# Tuning a helical minibinder against a type VI secretion protein

An arginine sits on a loop of the target, a type VI secretion protein from Xanthomonadaceae, offering a positive charge in a site rich in valine and leucine. A 91-residue minibinder was varied against this site by a script, each design built on the best so far, called the reference. Nothing was measured in a lab: all structures and outcomes were computed predictions.

Target: MMACALLSWLTGCASGGGLGGTVDRTLAAVGLKDAQAVADQQRTVTLELHGAGNLNAGSGRKGVALVVRVYQLRDAQRFEQLPMARFLDAQAERDALGDDLVDVSERVLLPGEQQQWPLRLADDARHLGVVALFRHPGDGPWRFLFDGRKARQQGVVIGAHACALTTASPALATVMSGDPMSLSGVHCGG

Starting binder: NDELEFYIRLLKFNIDKLIKETFRLIRIVAKNDPDSEETKKDRRSIKALSEIVILLLDELVENDPDVDKEAVRQAKAFFRGIIAIVDALDN

Folding the sequences together gives this model.
């Protein structure tokens, strides 16, 4: 309850851009509460999720909803090496990630839906991992890693499709051989 | 085979998560102004999720020979009931 109310208030009060520093000083002069609200906005990543009409359809035509999970991580190596099956069991996931895991959040995305997801990054979260648990996973990406600092500065935009994710976001830290915006050559399982 | 078993596991995971999301939205709608644009959007989401759950339950019956078919039939009836309630409220 309190966190949701504060997030609604912060989104109404925040001003971005080059005037942010001047506004911050002025708000600090009027009270500590206002200075804290501005500081919390500076740690917020805006994650945009765009679900295609054929979201999570695999090889079929009918889109279904997709579970999208976002991981705040101190270190990314274990996260990037985990097979998809480890993300289906919360205990196995926690055991495998150990102290690397700061937080995990999730949302359900509907076909054709756009969601804006403001996420407050914990102080010790250096990376943001995004996992989509497609029901017919193929050879395309189902997991992305983003640099936390760049994600705060630039936001993160993710497209979700029949069995794969795409992104044009410059914060992308995943090393890929292909174009992260391209679905060319992606085949869905099942 | 092992690939089919993994797809069934993944399918059950998806069904479970979507059922939970549907109930979460139902609780939100029950507490909020029924005429607000946010509540109307949430009712549309509840209907869409219910239709998707029914679709995936049919897929589960087709692929998992061990599934309790009577439990699936009862679940589908429940979600069809939710759809009917949403349709009545939106008309």
């Amino acid at each position: 309850m309190m966190a949701c109310a504060l997030l609604s208030w912060l989104t109404g009060c925040a001003s971005g851009g080059g005037l942010g520093g001047t506004v911050d000083r002025t708000l600090a002069a009027v009270g500590l509460k206002d200075a804290q609200a501005v500081a919390d906005q500076q740690r917020t990543v805006t994650l945009e999720l765009h679900g295609a009409g054929n979201l999570n359809a695999g090889s079929g035509r009918k889109g279904v909803a997709l579970v999208v999970r976002v991981y705040q991580l101190r270190d990314a190596q274990r996260f990037e090496q985990l097979p998809m099956a480890r993300f289906l069991d919360a205990q196995a996931e926690r055991d495998a990630l150990g102290d690397d895991l700061v937080d995990v959040s999730e949302r359900v995305l509907l076909p054709g839906e756009q969601q804006q997801w403001p996420l407050r990054l914990a102080d010790d979260a250096r990376h943001l991992g995004v996992v989509a648990l497609f029901r017919h996973p193929g050879d395309g990406p189902w997991r992305f890693l983003f640099d936390g600092r760049k994600a705060r500065q630039q936001g993160v935009v993710i497209g979700a499709h029949a069995c794969a994710l795409t992104t044009a976001s410059p914060a992308l830290a995943t090393v890929m051989s292909g174009d992260p915006m391209s679905l060319s050559g992606v085949h869905c399982g099942g | 085979n092992d690939e089919l078993e993994f797809y069934i596991r993944l399918l059950k995971f998806n069904i479970d998560k979507l059922i939970k999301e549907t109930f979460r939205l139902i609780r939100i709608v029950a507490k909020n102004d029924p005429d607000s644009e946010e509540t109307k959007k949430d009712r549309r989401s509840i209907k869409a999720l219910s239709e998707i759950v029914i679709l995936l339950l049919d897929e589960l019956v087709e692929n998992d020979p061990d599934v309790d078919k009577e439990a699936v039939r009862q679940a589908k009836a429940f979600f069809r009931g939710i759809i009917a309630i949403v349709d009545a409220l939106d008309n």

The starting binder, the first reference, met the target with helices 1 and 2. Residues below are the binder's unless labelled as the target's.

## Design 1

Introducing R9L and L18W into helix 1 sharply decreased predicted affinity. R9 had rested against target L88, and L18 against target A65 and V108. The variant could not be placed reliably, so crowding by the bulky tryptophan is only a guess.

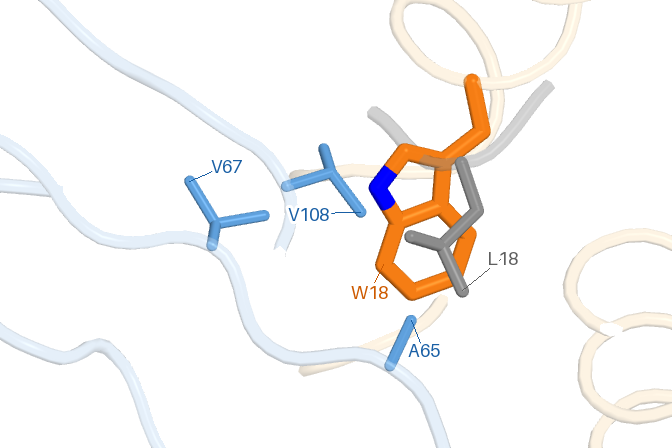
L18W overlaid on the reference pose near target A65, V67 and V108, with the old side chain gray, the new one orange and target residues blue. The close-ups each come from a single predicted structure, whose polar contacts are dashed; the text goes by what most predictions agree on, which may be fewer bonds.

## Design 2

R9A and I52E were expected to weaken the complex greatly. A9 hardly reached target L88. On helix 2, E52 kept the contacts with target V64 and A65 and added a hydrogen bond to the latter's backbone, while L18 lost target V108. That bond may not have repaid the cost of placing a charge against nonpolar side chains.

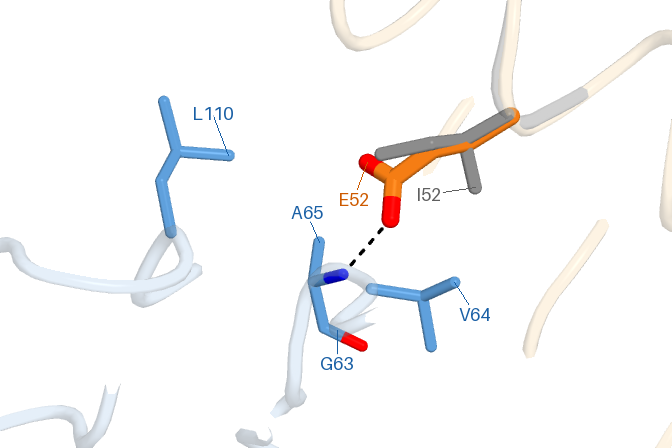
I52E near target G63, V64, A65 and L110, with the old binder overlaid on the new pose.

## Design 3

Relative to the reference, K17R, L55P and E59R made the modelled interaction much weaker. No dependable pose emerged. Proline at 55, where leucine had touched target K62, could have distorted helix 2. E59R also put a positive charge where glutamate had formed a salt bridge with target R135 and a hydrogen bond with target H136.

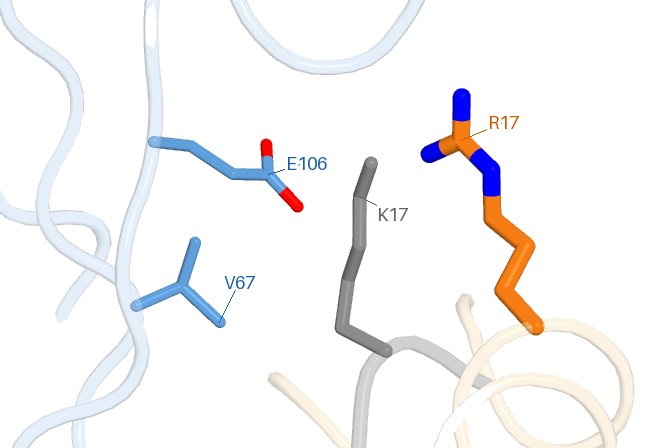
K17R overlaid on the reference pose beside target V67 and E106.

## Design 4

Introducing L10V, F13Y, L18F and S45M greatly lowered predicted affinity. The shorter V10 held target L88 and R135 but lost target F134 and P137. Y13 added target V67, F18 added target L66 and V67, and M45 settled against target L110. Extra contacts did not ensure a better fit, though no single mutation can be blamed.

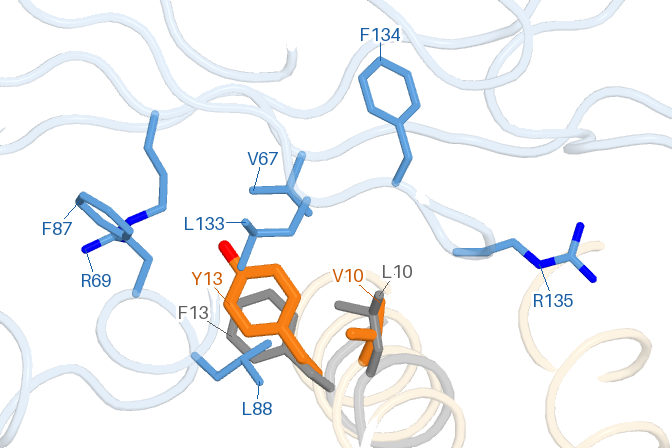
L10V and F13Y among target V67, L88, L133, F134 and R135.

## Design 5

F13D, K17R and K41T were expected to weaken the complex severely. F13 had lain against target L88 and L133, K17 had paired with target E106, and K41 had no steady partner. The new pose was uncertain, but aspartate would plausibly be a poor match for the leucine patch.

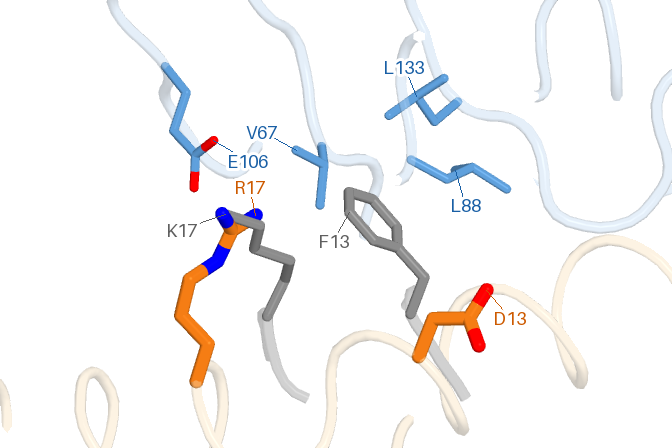
K17R and F13D overlaid on the reference pose near target V67, L88, E106 and L133.

## Design 6

Compared with the reference, F6I and E59F made the computed interaction far weaker. F6 had covered target M84, A85 and L88, whereas I6 only grazed target A85. F59 still touched target R135 but gave up the salt bridge and the hydrogen bond to target H136. Either loss could have mattered.

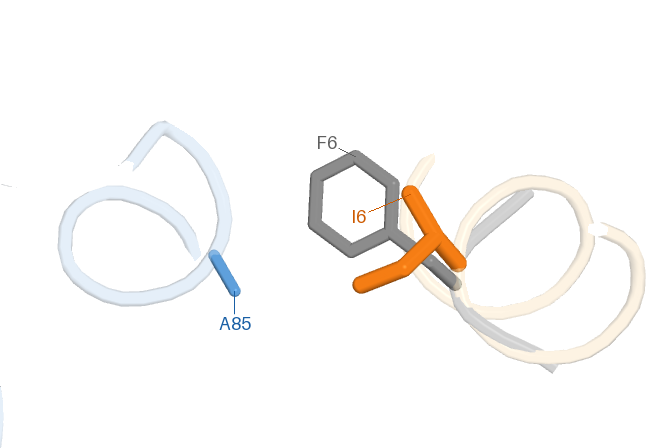
F6I beside target A85, with the old binder overlaid on the new pose.

## Design 7

Introducing V29A in helix 1 and D42H in helix 2 increased predicted affinity. Neither position touched the target steadily before or after, so contacts do not explain the gain. Both mutations were carried into the new reference.

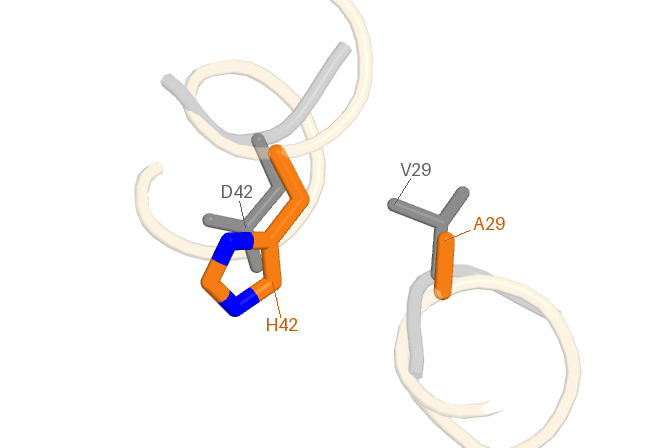
V29A and D42H, with no target residue close enough to draw.

## Design 8

K17R, A48G, I52L and F78I were expected to strengthen the complex, and all four joined the reference. R17 preserved the contact with target V67 and the salt bridge to target E106, still near the like charge of target R69. G48 brushed target A65 and L110, L52 kept target V64 but left A65, and position 78 in helix 3 stayed out of contact.

The binder also shifted. S45 and L49 reached target V108, F6 traded target A85 for P137, and L10 lost target F134 and P137. The reshaped face of helix 2 may have allowed this move.

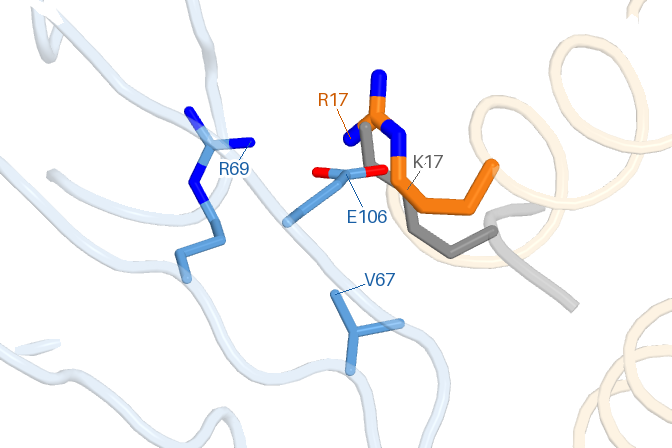
K17R beside target V67, R69 and E106.

## Design 9

Relative to the new reference, N14S, R17P and S45M made the predicted interaction much weaker. Position 14 remained marginal, and position 45 moved from target V108 to L110. P17 touched target V67 and E106 but could form no salt bridge. Lacking a backbone NH, it probably also strained helix 1.

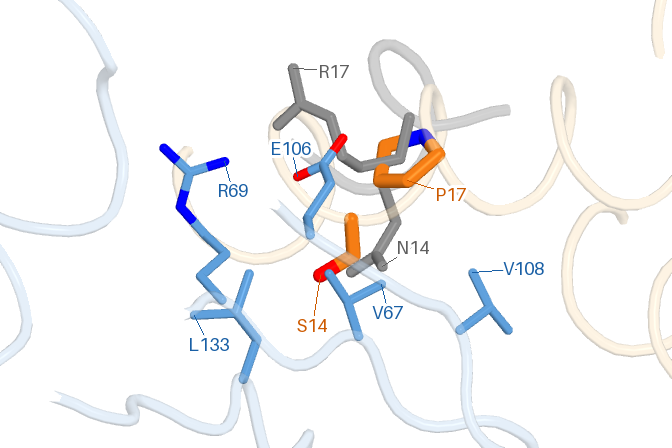
R17P and N14S near target V67, R69, E106, V108 and L133.

## Design 10

Introducing R9M, I26M, A29V and L55E left predicted affinity about the same, and none was kept. M9 touched target A85 as well as L88, while positions 26 and 29 stayed off the interface. E55 exchanged leucine's packing against target V64 and R135 for a salt bridge with that arginine, perhaps an even trade.

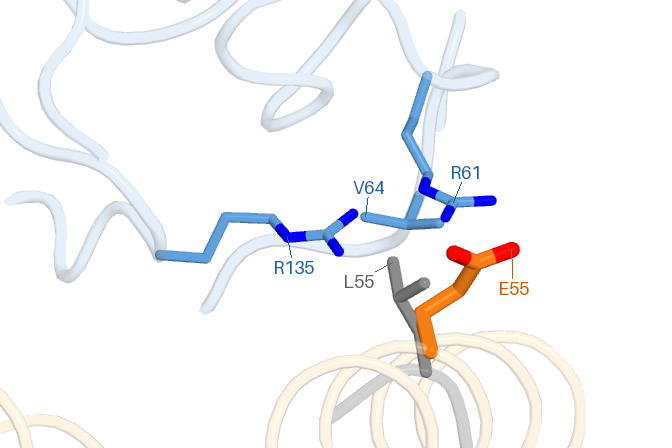
L55E near target R61, V64 and R135.

## Design 11

F6L, K41R and L52I were expected to weaken the complex greatly. Where F6 had nestled against target M84, L88 and P137, L6 merely skimmed the last two. R41 approached target R107, a potentially repulsive pairing. I52 regained target A65, apparently without compensating.

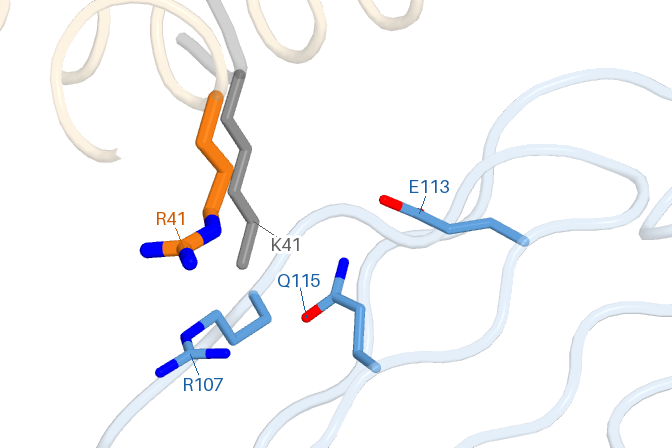
K41R near target R107, E113 and Q115.

## Design 12

Against the reference, R17K, G48A and L52I made the modelled interaction weaker. K17 still paired with target E106, but S45 and L49 lost target V108, and F6 slipped from target P137 back to A85. This undid design 8 except for F78I, suggesting that the earlier gain relied on one or more of these three positions.

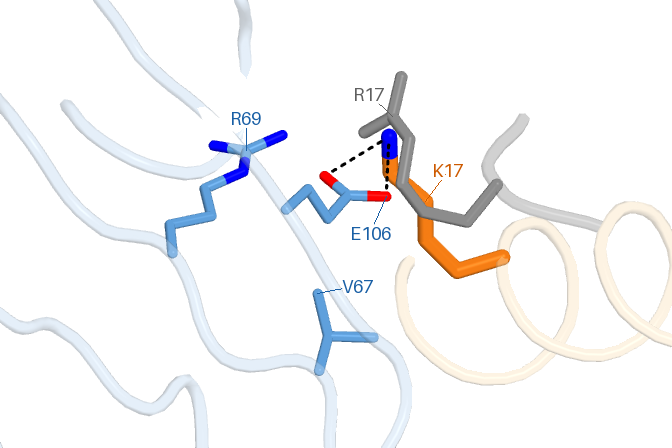
R17K beside target V67, R69 and E106.

## Design 13

Introducing F13L, L52V and L55F decreased predicted affinity. L13 retained target V67, L88 and L133 but no longer reached target R69. V52 added target A65, and F55 lost target V64. Aromatic rings can pair favorably with arginine, but the contacts do not single out a cause.

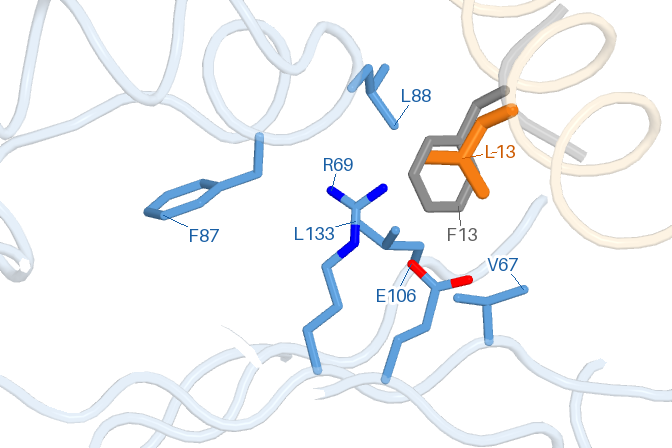
F13L among target V67, R69, L88 and L133.

## Design 14

F13V, G48M and L49Y were expected to weaken the complex drastically. No trustworthy placement was found. Valine may have underfilled the patch F13 had covered, while the larger M48 and Y49 may have crowded helix 2 near target A65, V108 and L110.

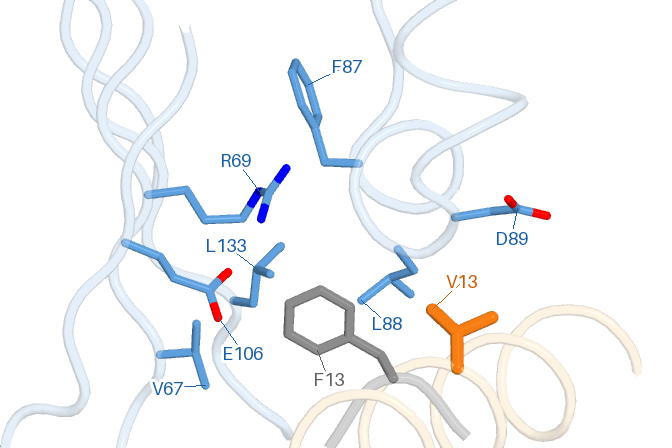
F13V overlaid on the reference pose near target V67, R69, L88 and L133.

## Design 15

Relative to the reference, F6L, R9W, E21F and S45L made the computed interaction far weaker. R9 had touched target L88, and E21 and S45 target V108. The new contacts could not be resolved, although removing the F6 ring echoed designs 6 and 11.

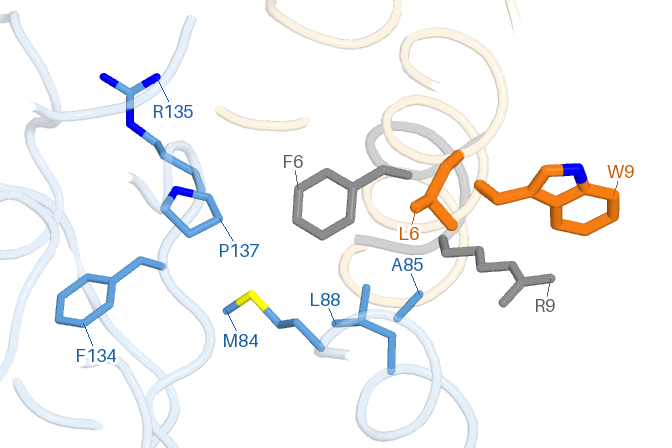
F6L and R9W overlaid on the reference pose near target M84, A85, L88 and P137.

## Design 16

Introducing R9Q and N14L left predicted affinity essentially unchanged, so the reference stood. Q9 had only a light touch on target A85 and L88, and L14 grazed target V67 as asparagine had. F13 lost target R69, R17 lost target V67 and E21 lost target V108, suggesting these contacts were dispensable here.

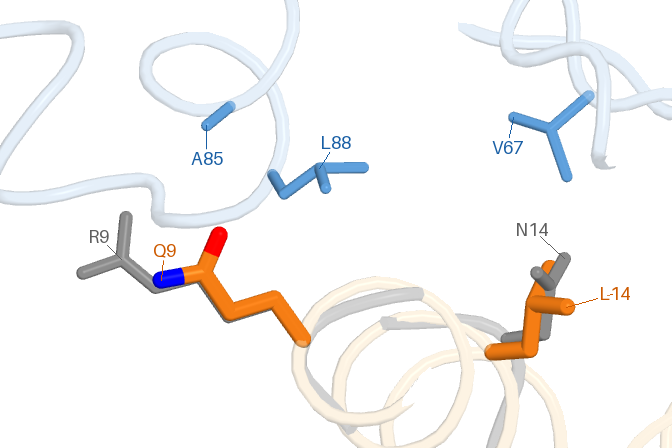
R9Q and N14L near target V67, A85 and L88.

## Design 17

R9Q, I28T and S45I were expected to strengthen the complex, and all three entered the reference. Q9 again loosened from target L88, the same contacts lapsed as in design 16, and T28 had no steady partner. I45 replaced a small polar group against target V108 with a branched hydrocarbon. That match is a plausible source of the gain, though it was never tested alone.

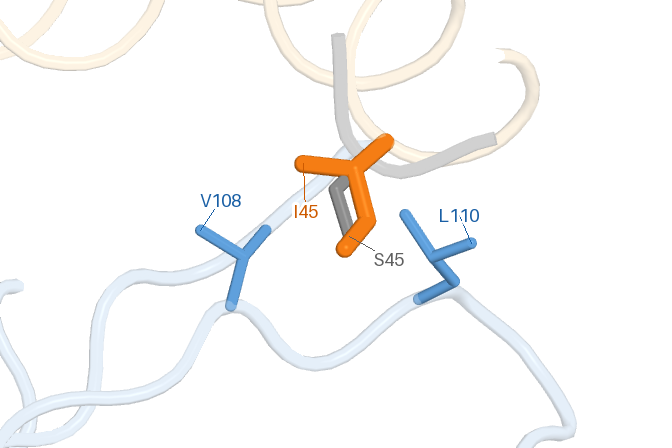
S45I beside target V108 and L110.

## Design 18

Compared with that reference, F6L, R17L, E51L and L52M made the predicted interaction much weaker. L6 met target A85 in place of M84, L88 and P137, and L17 touched target V67 but forfeited the salt bridge to target E106. These seem likelier causes than L51, still only skimming target K62, or M52, which added target A65.

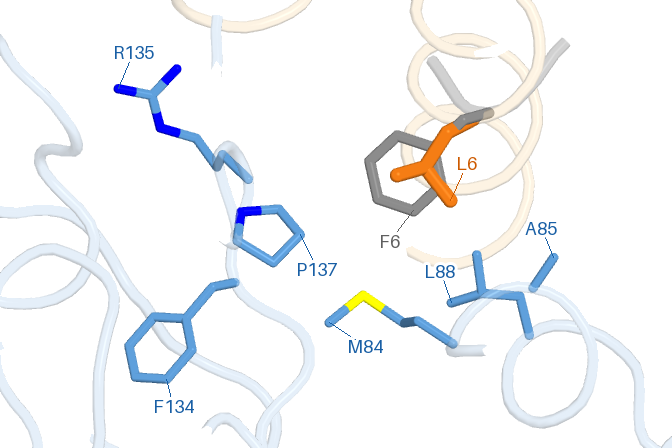
F6L near target M84, A85, L88 and P137.

## What this target wants

Design 17 was the best overall, with a confidently modelled interface and far better predicted binding than the start. It carried R9Q, K17R, I28T, V29A, D42H, S45I, A48G, I52L and F78I.

Final binder: NDELEFYIQLLKFNIDRLIKETFRLIRTAAKNDPDSEETKKHRRIIKGLSELVILLLDELVENDPDVDKEAVRQAKAIFRGIIAIVDALDN

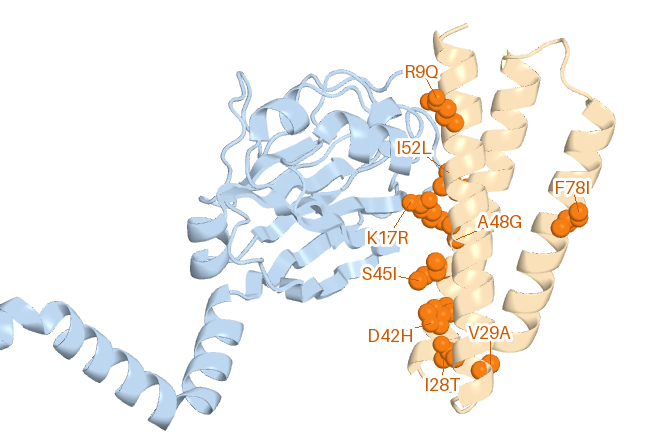
The final complex, with the target pale blue, the binder pale orange and side chains that differ from the start as orange spheres.

On helix 1, the predictions favor a nonpolar ridge around target L88: phenylalanine at 6 reaching target M84 and P137, leucine at 10 against target R135, and phenylalanine at 13 over target V67 and L133. Y7 sits alongside, against target H136. On helix 2, they favor aliphatic side chains, with I45 and L49 on target V108, L52 and L55 on target V64, and a tiny residue at 48. They also favor complementary charges, R17 with target E106 and E59 with target R135. Positions 9, 14 and 55 allowed some variety.

The predictions argue against shrinking residues 6, 10 or 13, putting acids at 13 or 52, breaking either salt bridge, or placing proline within the helices. Because mutations always came in groups, each of these preferences remains an inference.